# Side-chain replacements in a minibinder for a putative hydrolase

The target is a putative hydrolase.

Target sequence: MVAQMGLEEIIGTEDEQVEGELLFPVESHLRDFIAKNIDAITVNGHRLKLYVNEKGRDGVEYPTDVGPIDILAVDDKGNFVVFALKLSRGADKAMGQISRYMGWIKQNLAEDEGVKGVIVAKKVDEKLKYAASIIPDISLFEYELDFKIQGVSIGEVRVI

Starting binder: MLFIEGTLKINGAPLPQRIPVATYDLDRETVEYLESLNGKSVDVEFDPRDGIVAVAVRDKRDPNARRRVIAYVPEALLRRQ

All structures and binding effects here are predicted from computer models, not measured.

## Q to F at position 17, Y to F at position 33

Q: Binder Q17 rests against target F33, while binder Y33 has no steady contact. Which direction does predicted binding move with these replacements?

A: Sharply upward, so this variant becomes the baseline. The pose shifts, and binder F17 reaches target F33, L145 and F147. An aromatic ring probably suits that hydrophobic patch better than an amide. Binder F33 still makes no steady contact, though neither replacement is tested alone.

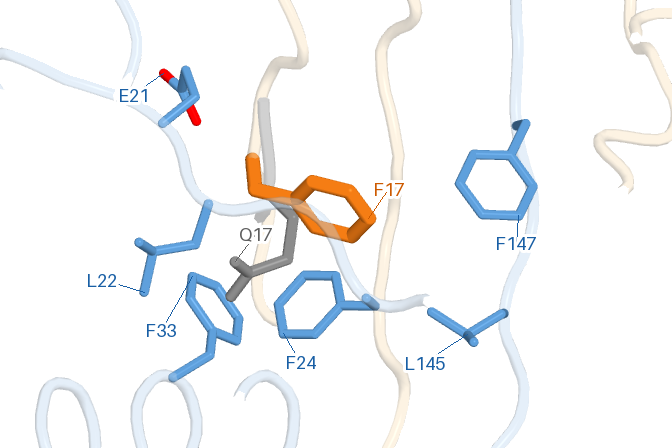
Q to F at position 17 near target F33, L145 and F147, with the old side chain gray, the new one orange and target residues blue. Dashes in these pictures mark polar contacts in a single prediction; the description keeps to bonds found in a majority of the models.

## G to I at position 6, F to W at position 17

Q: Binder G6 grazes target D146 and F147, and binder F17 lies on target F33, L145 and F147. Is this variant expected to bind better or worse than the baseline?

A: Much worse, and no reliable pose emerges. Both replacements add bulk, so crowding is plausible.

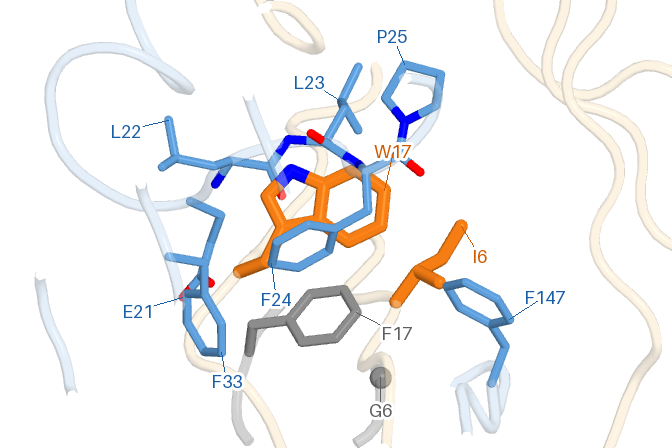
G to I at position 6 and F to W at position 17, overlaid on the earlier pose near target F33 and F147.

## D to L at position 27, E to Y at position 45

Q: Neither binder residue steadily touches the target in the baseline. Is this variant predicted to be a poorer binder?

A: No, a far better one, and it becomes the baseline. The binder adopts a different pose, with its L27 against target I149 and its Y45 making no steady contact. Trading a charge for a hydrophobic contact may help, but the rearrangement obscures the cause.

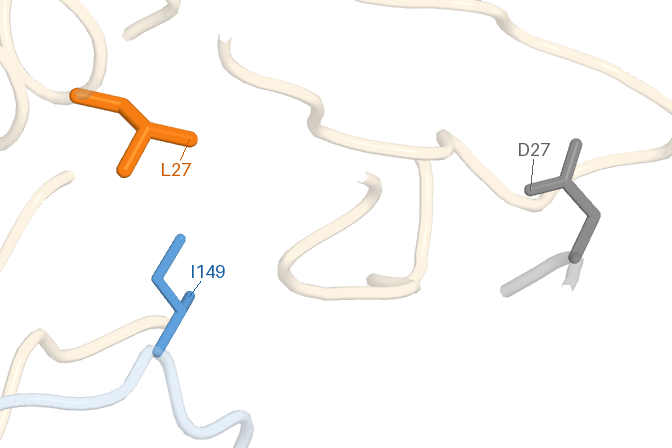
D to L at position 27 beside target I149.

## L to P at position 26, F to Y at position 33

Q: Binder L26 brushes target E21, and binder F33 now sits against target V26 and H29. Which way does modelled binding move?

A: Steeply downward, with no dependable pose. Proline may disrupt the binder's helix, or the tyrosine hydroxyl may fit poorly in this pose.

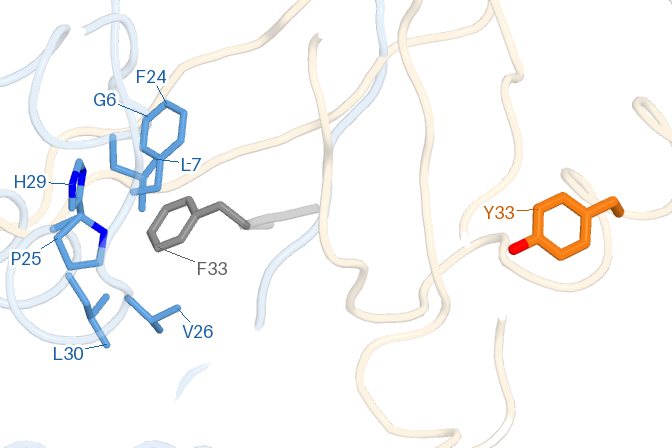
F to Y at position 33, overlaid on the earlier pose near target V26 and H29.

## E to R at position 5, L to K at position 8, L to Q at position 15

Q: Binder E5 touches target Q150 and pairs backbones with target K148. Binder L8 contacts target L30, F33, Y143 and L145, and binder L15 meets target F33 and N37. Is predicted binding better or worse?

A: Far worse, and the binder cannot be placed with confidence. Putting polar groups where leucines cover hydrophobic surface is the likely cost.

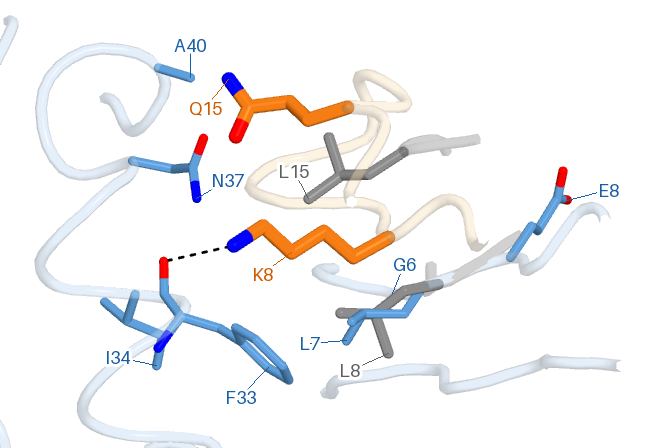
L to K at position 8 and L to Q at position 15 near target F33, I34 and N37.

## E to R at position 29, N to Q at position 38

Q: Binder E29 skims target L23. Binder N38 touches target L145 and hydrogen-bonds to its backbone. Does this variant model as a poorer binder?

A: No, an equivalent one, and the baseline stays. Binder R29 finds no steady partner. Binder Q38 keeps the hydrogen bond and also reaches target F147, so either amide seems adequate.

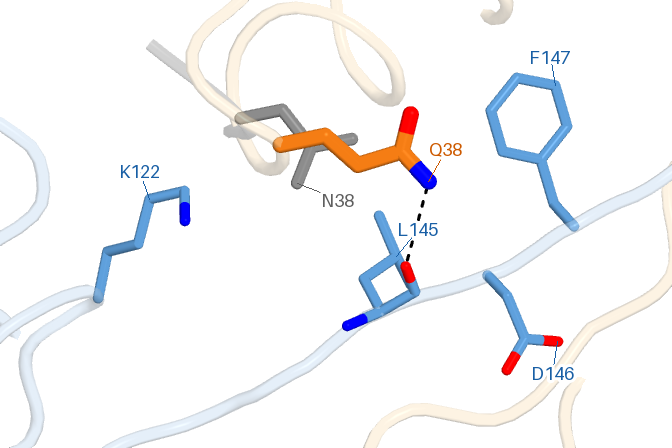
N to Q at position 38 near target L145 and F147.

## N to F at position 11, E to I at position 35

Q: Binder N11 touches target F141 and pairs backbones with target E142, while binder E35 leans on target F147. Where does predicted binding go?

A: Far downward. Binder I35 keeps its contact, and binder F11 reaches target I41, V43, F83, V118, V120 and F141. However, the pose shifts, the backbone bond disappears, and binder I10 trades target I41 and F141 for V120 and Y143. The added packing apparently cannot repay that disruption.

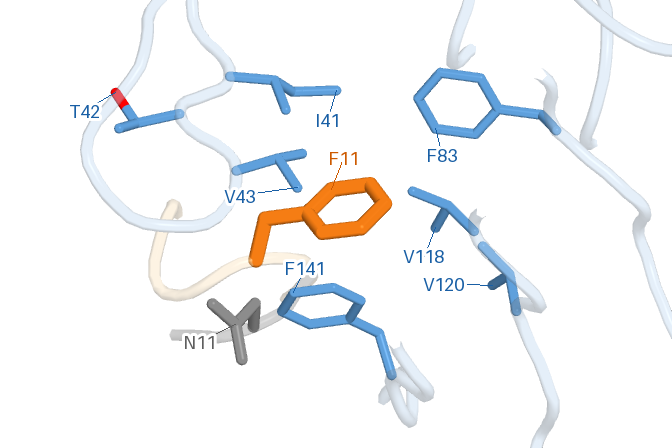
N to F at position 11 among target I41, F83, V120 and F141.

## E to R at position 29, S to F at position 36, L to M at position 37

Q: Binder E29 and S36 only graze target L23 and V26, respectively. Binder L37 contacts target L87 and L145, and its backbone hydrogen-bonds to target Y143. Should we expect better or worse binding than the baseline?

A: Better, and all three replacements carry forward. Binder F36 and F33 both meet target L87. Binder M37 keeps the hydrogen bond and nestles against target L30, Y143 and L145. Fuller hydrophobic coverage probably explains the gain, since binder R29 merely brushes target P25.

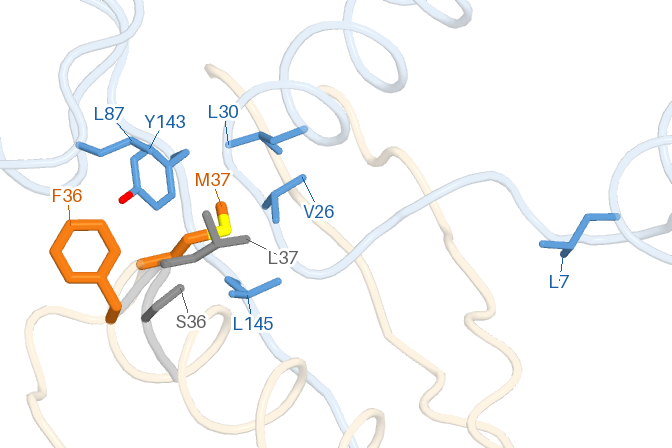
S to F at position 36 and L to M at position 37 near target L30, L87, Y143 and L145.

## I to K at position 4, Y to F at position 72

Q: Binder I4 lies against target F147 and I149, and binder Y72 skims target G151. Is this a poorer binder in the prediction?

A: Yes, much poorer. Binder K4 keeps the same neighbours but brings a charge to hydrophobic surface, a likely penalty. Binder F72 has no steady contact, and the shifted pose separates binder F33 from target L87 and binder P74 from target V152.

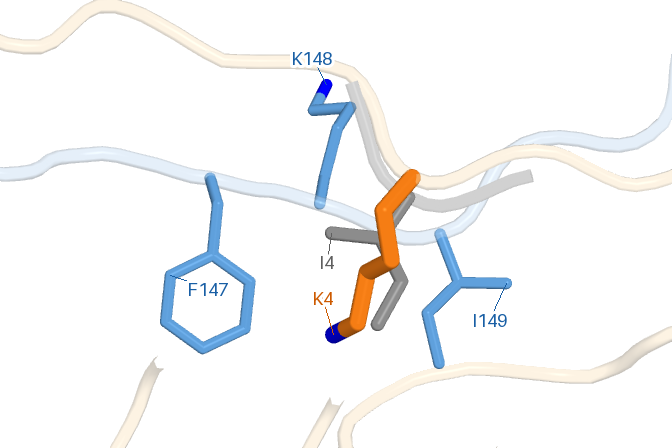
I to K at position 4 beside target F147 and I149.

## G to K at position 6, N to V at position 11, I to Y at position 19

Q: Binder G6 grazes target D146 and F147, binder N11 engages target F141 and E142, and binder I19 has no steady contact. Which direction does computed binding take?

A: Sharply downward, without a trustworthy pose. Position 6 may lack room for a side chain, although the other replacements could be responsible.

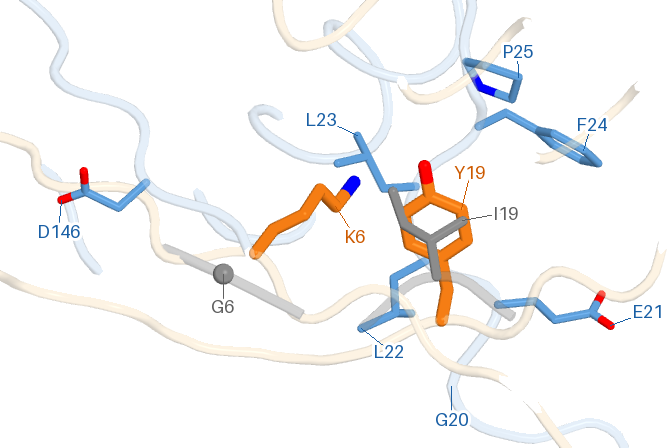
G to K at position 6 and I to Y at position 19, overlaid on the earlier pose near target L22, F24 and D146.

## V to I at position 69, I to L at position 70

Q: Binder V69 has no steady contact, and binder I70 touches target I149. Is this variant predicted to bind better or worse?

A: Neither; about the same, so the baseline stands. Binder I69 remains unengaged and binder L70 still meets target I149, as suits such conservative replacements.

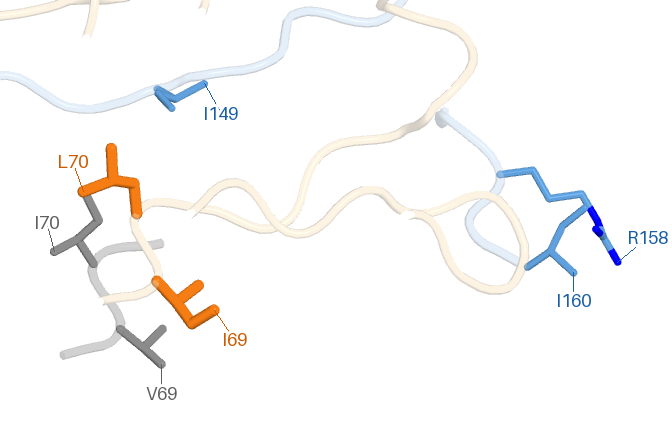
V to I at position 69 and I to L at position 70 near target I149.

## F to Y at position 3, Y to F at position 72

Q: Binder F3 pairs backbones with target Q150, and binder Y72 brushes target G151. Is the modelled variant a poorer binder?

A: No, a comparable one, and it is not adopted. Binder Y3 preserves the backbone bond, and binder F72 touches target I154. Since F72 is tolerated here, lysine at position 4 is the likelier cause of the earlier loss.

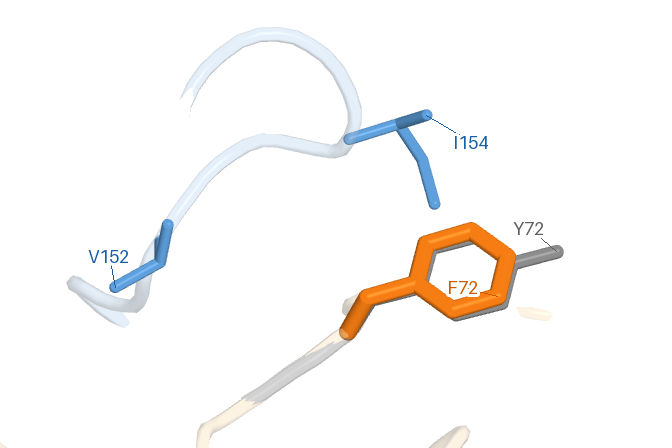
Y to F at position 72 near target V152 and I154.

## L to Y at position 15, L to F at position 77

Q: Binder L15 rests on target F33 and N37, while binder L77 has no steady contact. How does predicted binding move?

A: Strongly downward. Binder Y15 touches target F33, A40 and I41 and hydrogen-bonds to the A40 backbone, while binder F77 reaches target G151. But the pose shifts, pulling binder L8 off target I34 and binder F17 off target F33. The larger rings may displace more useful packing than they add.

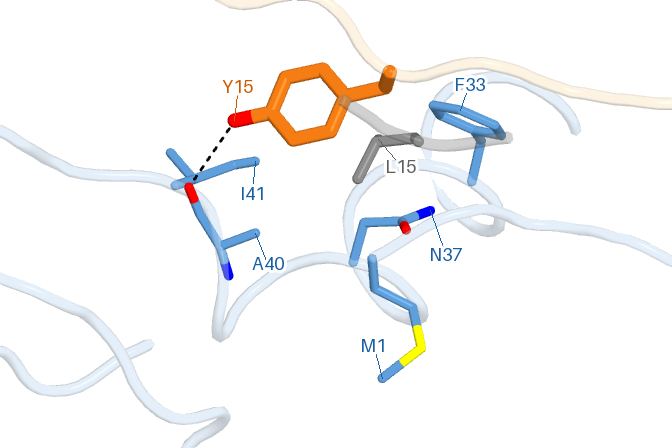
L to Y at position 15 near target F33, N37, A40 and I41.

## L to M at position 2, E to F at position 5

Q: Binder L2 touches target I149. Binder E5 touches target Q150 and pairs backbones with target K148. Is expected binding better or worse than the baseline?

A: About the same, so the baseline stays. In a shifted pose, binder M2 meets target Q150 and G151, and binder F5 keeps the old contacts while adding target V152. Binder F17 loses target F147, so gains and losses may cancel.

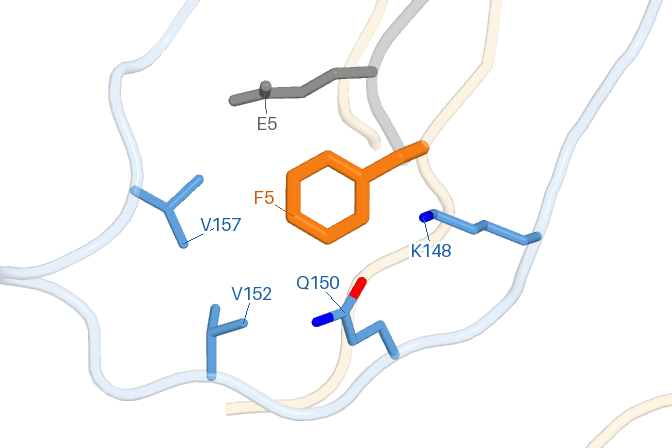
E to F at position 5 near target K148, Q150 and V152.

## N to D at position 11, F to E at position 17, F to M at position 36

Q: Binder N11 engages target F141 and E142, binder F17 covers target F33, L145 and F147, and binder F36 meets target L87. Is this variant computed to be a poorer binder?

A: Yes, by a wide margin. The pose shifts, and although binder D11 keeps its partners, binder E17 retains only target F33 and binder M36 moves to target L23. Lost aromatic packing and added charge beside hydrophobic residues probably both hurt.

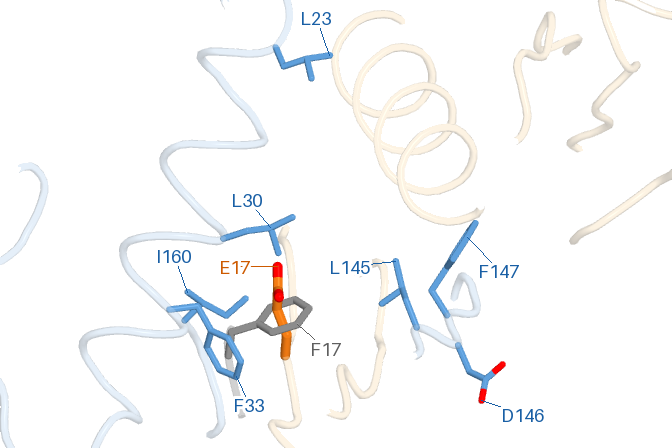
F to E at position 17 near target F33, L145 and F147.

## L to Q at position 2, L to G at position 15

Q: Binder L2 contacts target I149, and binder L15 contacts target F33 and N37. Which direction does predicted binding move?

A: Far downward, and no convincing pose appears. Both replacements remove hydrophobic contact surface, and glycine may also loosen the binder's strand.

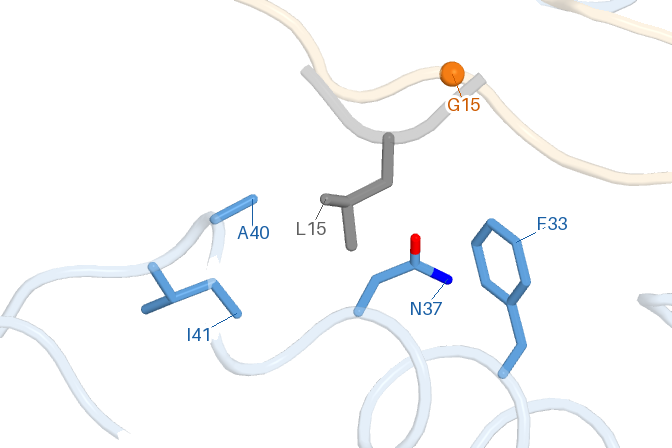
L to G at position 15, overlaid on the earlier pose near target F33 and N37.

## L to F at position 34, R to M at position 68

Q: Binder L34 sits against target L145 and F147, while binder R68 has no steady contact. Does the modelled variant bind better or worse?

A: Neither, and the baseline is kept. Despite a pose shift, binder F34 holds the same partners and binder M68 stays unengaged. Either hydrophobic side chain seems to serve at position 34.

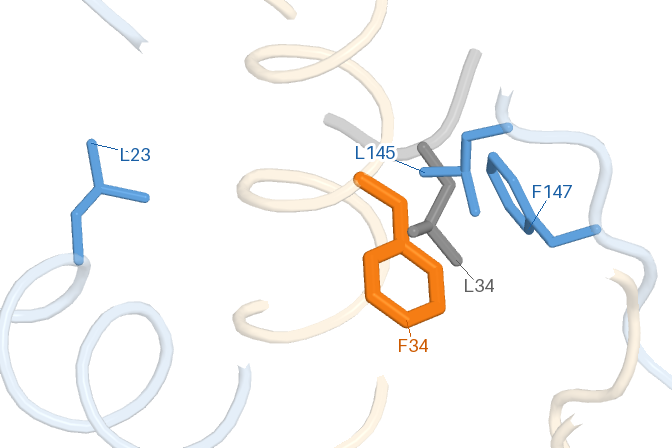
L to F at position 34 beside target L145 and F147.

## L to M at position 8, N to F at position 11

Q: Binder L8 contacts target F33, I34, Y143 and L145, and binder N11 engages target F141 and E142. Is this variant a poorer predicted binder?

A: Yes, far poorer. In the shifted pose, binder M8 gains target L30 but loses I34 and L145. Binder F11 again reaches toward target F83 and V120, forfeiting the backbone bond, while binder I10 leaves target I34, I41 and F141. The repeated disruption points to F11, though M8 may contribute.

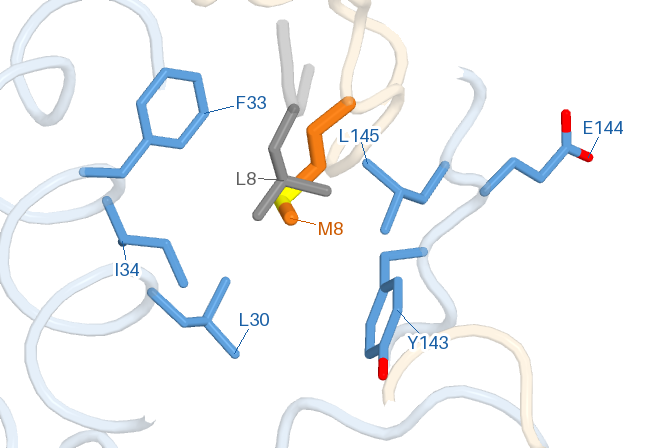
L to M at position 8 near target L30, F33, I34, Y143 and L145.

## The resulting design

The best design carries F17, L27, R29, F33, F36, M37 and Y45. It is predicted to bind far better than the start, with a confidently modelled interface.

Final binder: MLFIEGTLKINGAPLPFRIPVATYDLLRRTVEFLEFMNGKSVDVYFDPRDGIVAVAVRDKRDPNARRRVIAYVPEALLRRQ

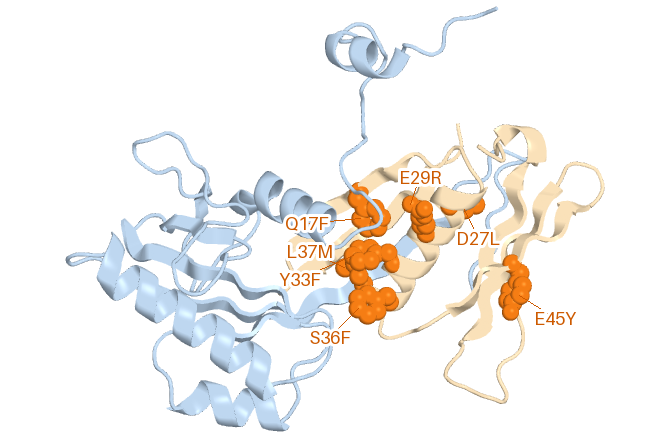
The final complex, with the target pale blue, the binder pale orange and side chains that differ from the start as orange spheres.

## What this target wants

The predictions favor a binder strand that pairs, through positions 3, 5, 7, 9 and 11, with the target backbone from Q150 to E142. Beside it, they favor hydrophobic side chains: binder I4 on target F147 and I149, binder L8 and I10 around target I34, and binder L15 and F17 on target F33.

On the binder's helix, they favor L27 against target I149, F33 and F36 against target L87, and M37 against target L30, Y143 and L145. Leucine or phenylalanine serves at position 34, and either amide at position 38.

Replacements always come in groups here, so individual blame is inferred. Still, the predictions favor keeping binder G6, N11 and L15, and avoiding charge at positions 4, 8 and 17, tryptophan at position 17 and proline in the helix. Extra contacts appear to be a poor trade when they cost backbone pairing or displace established hydrophobic packing.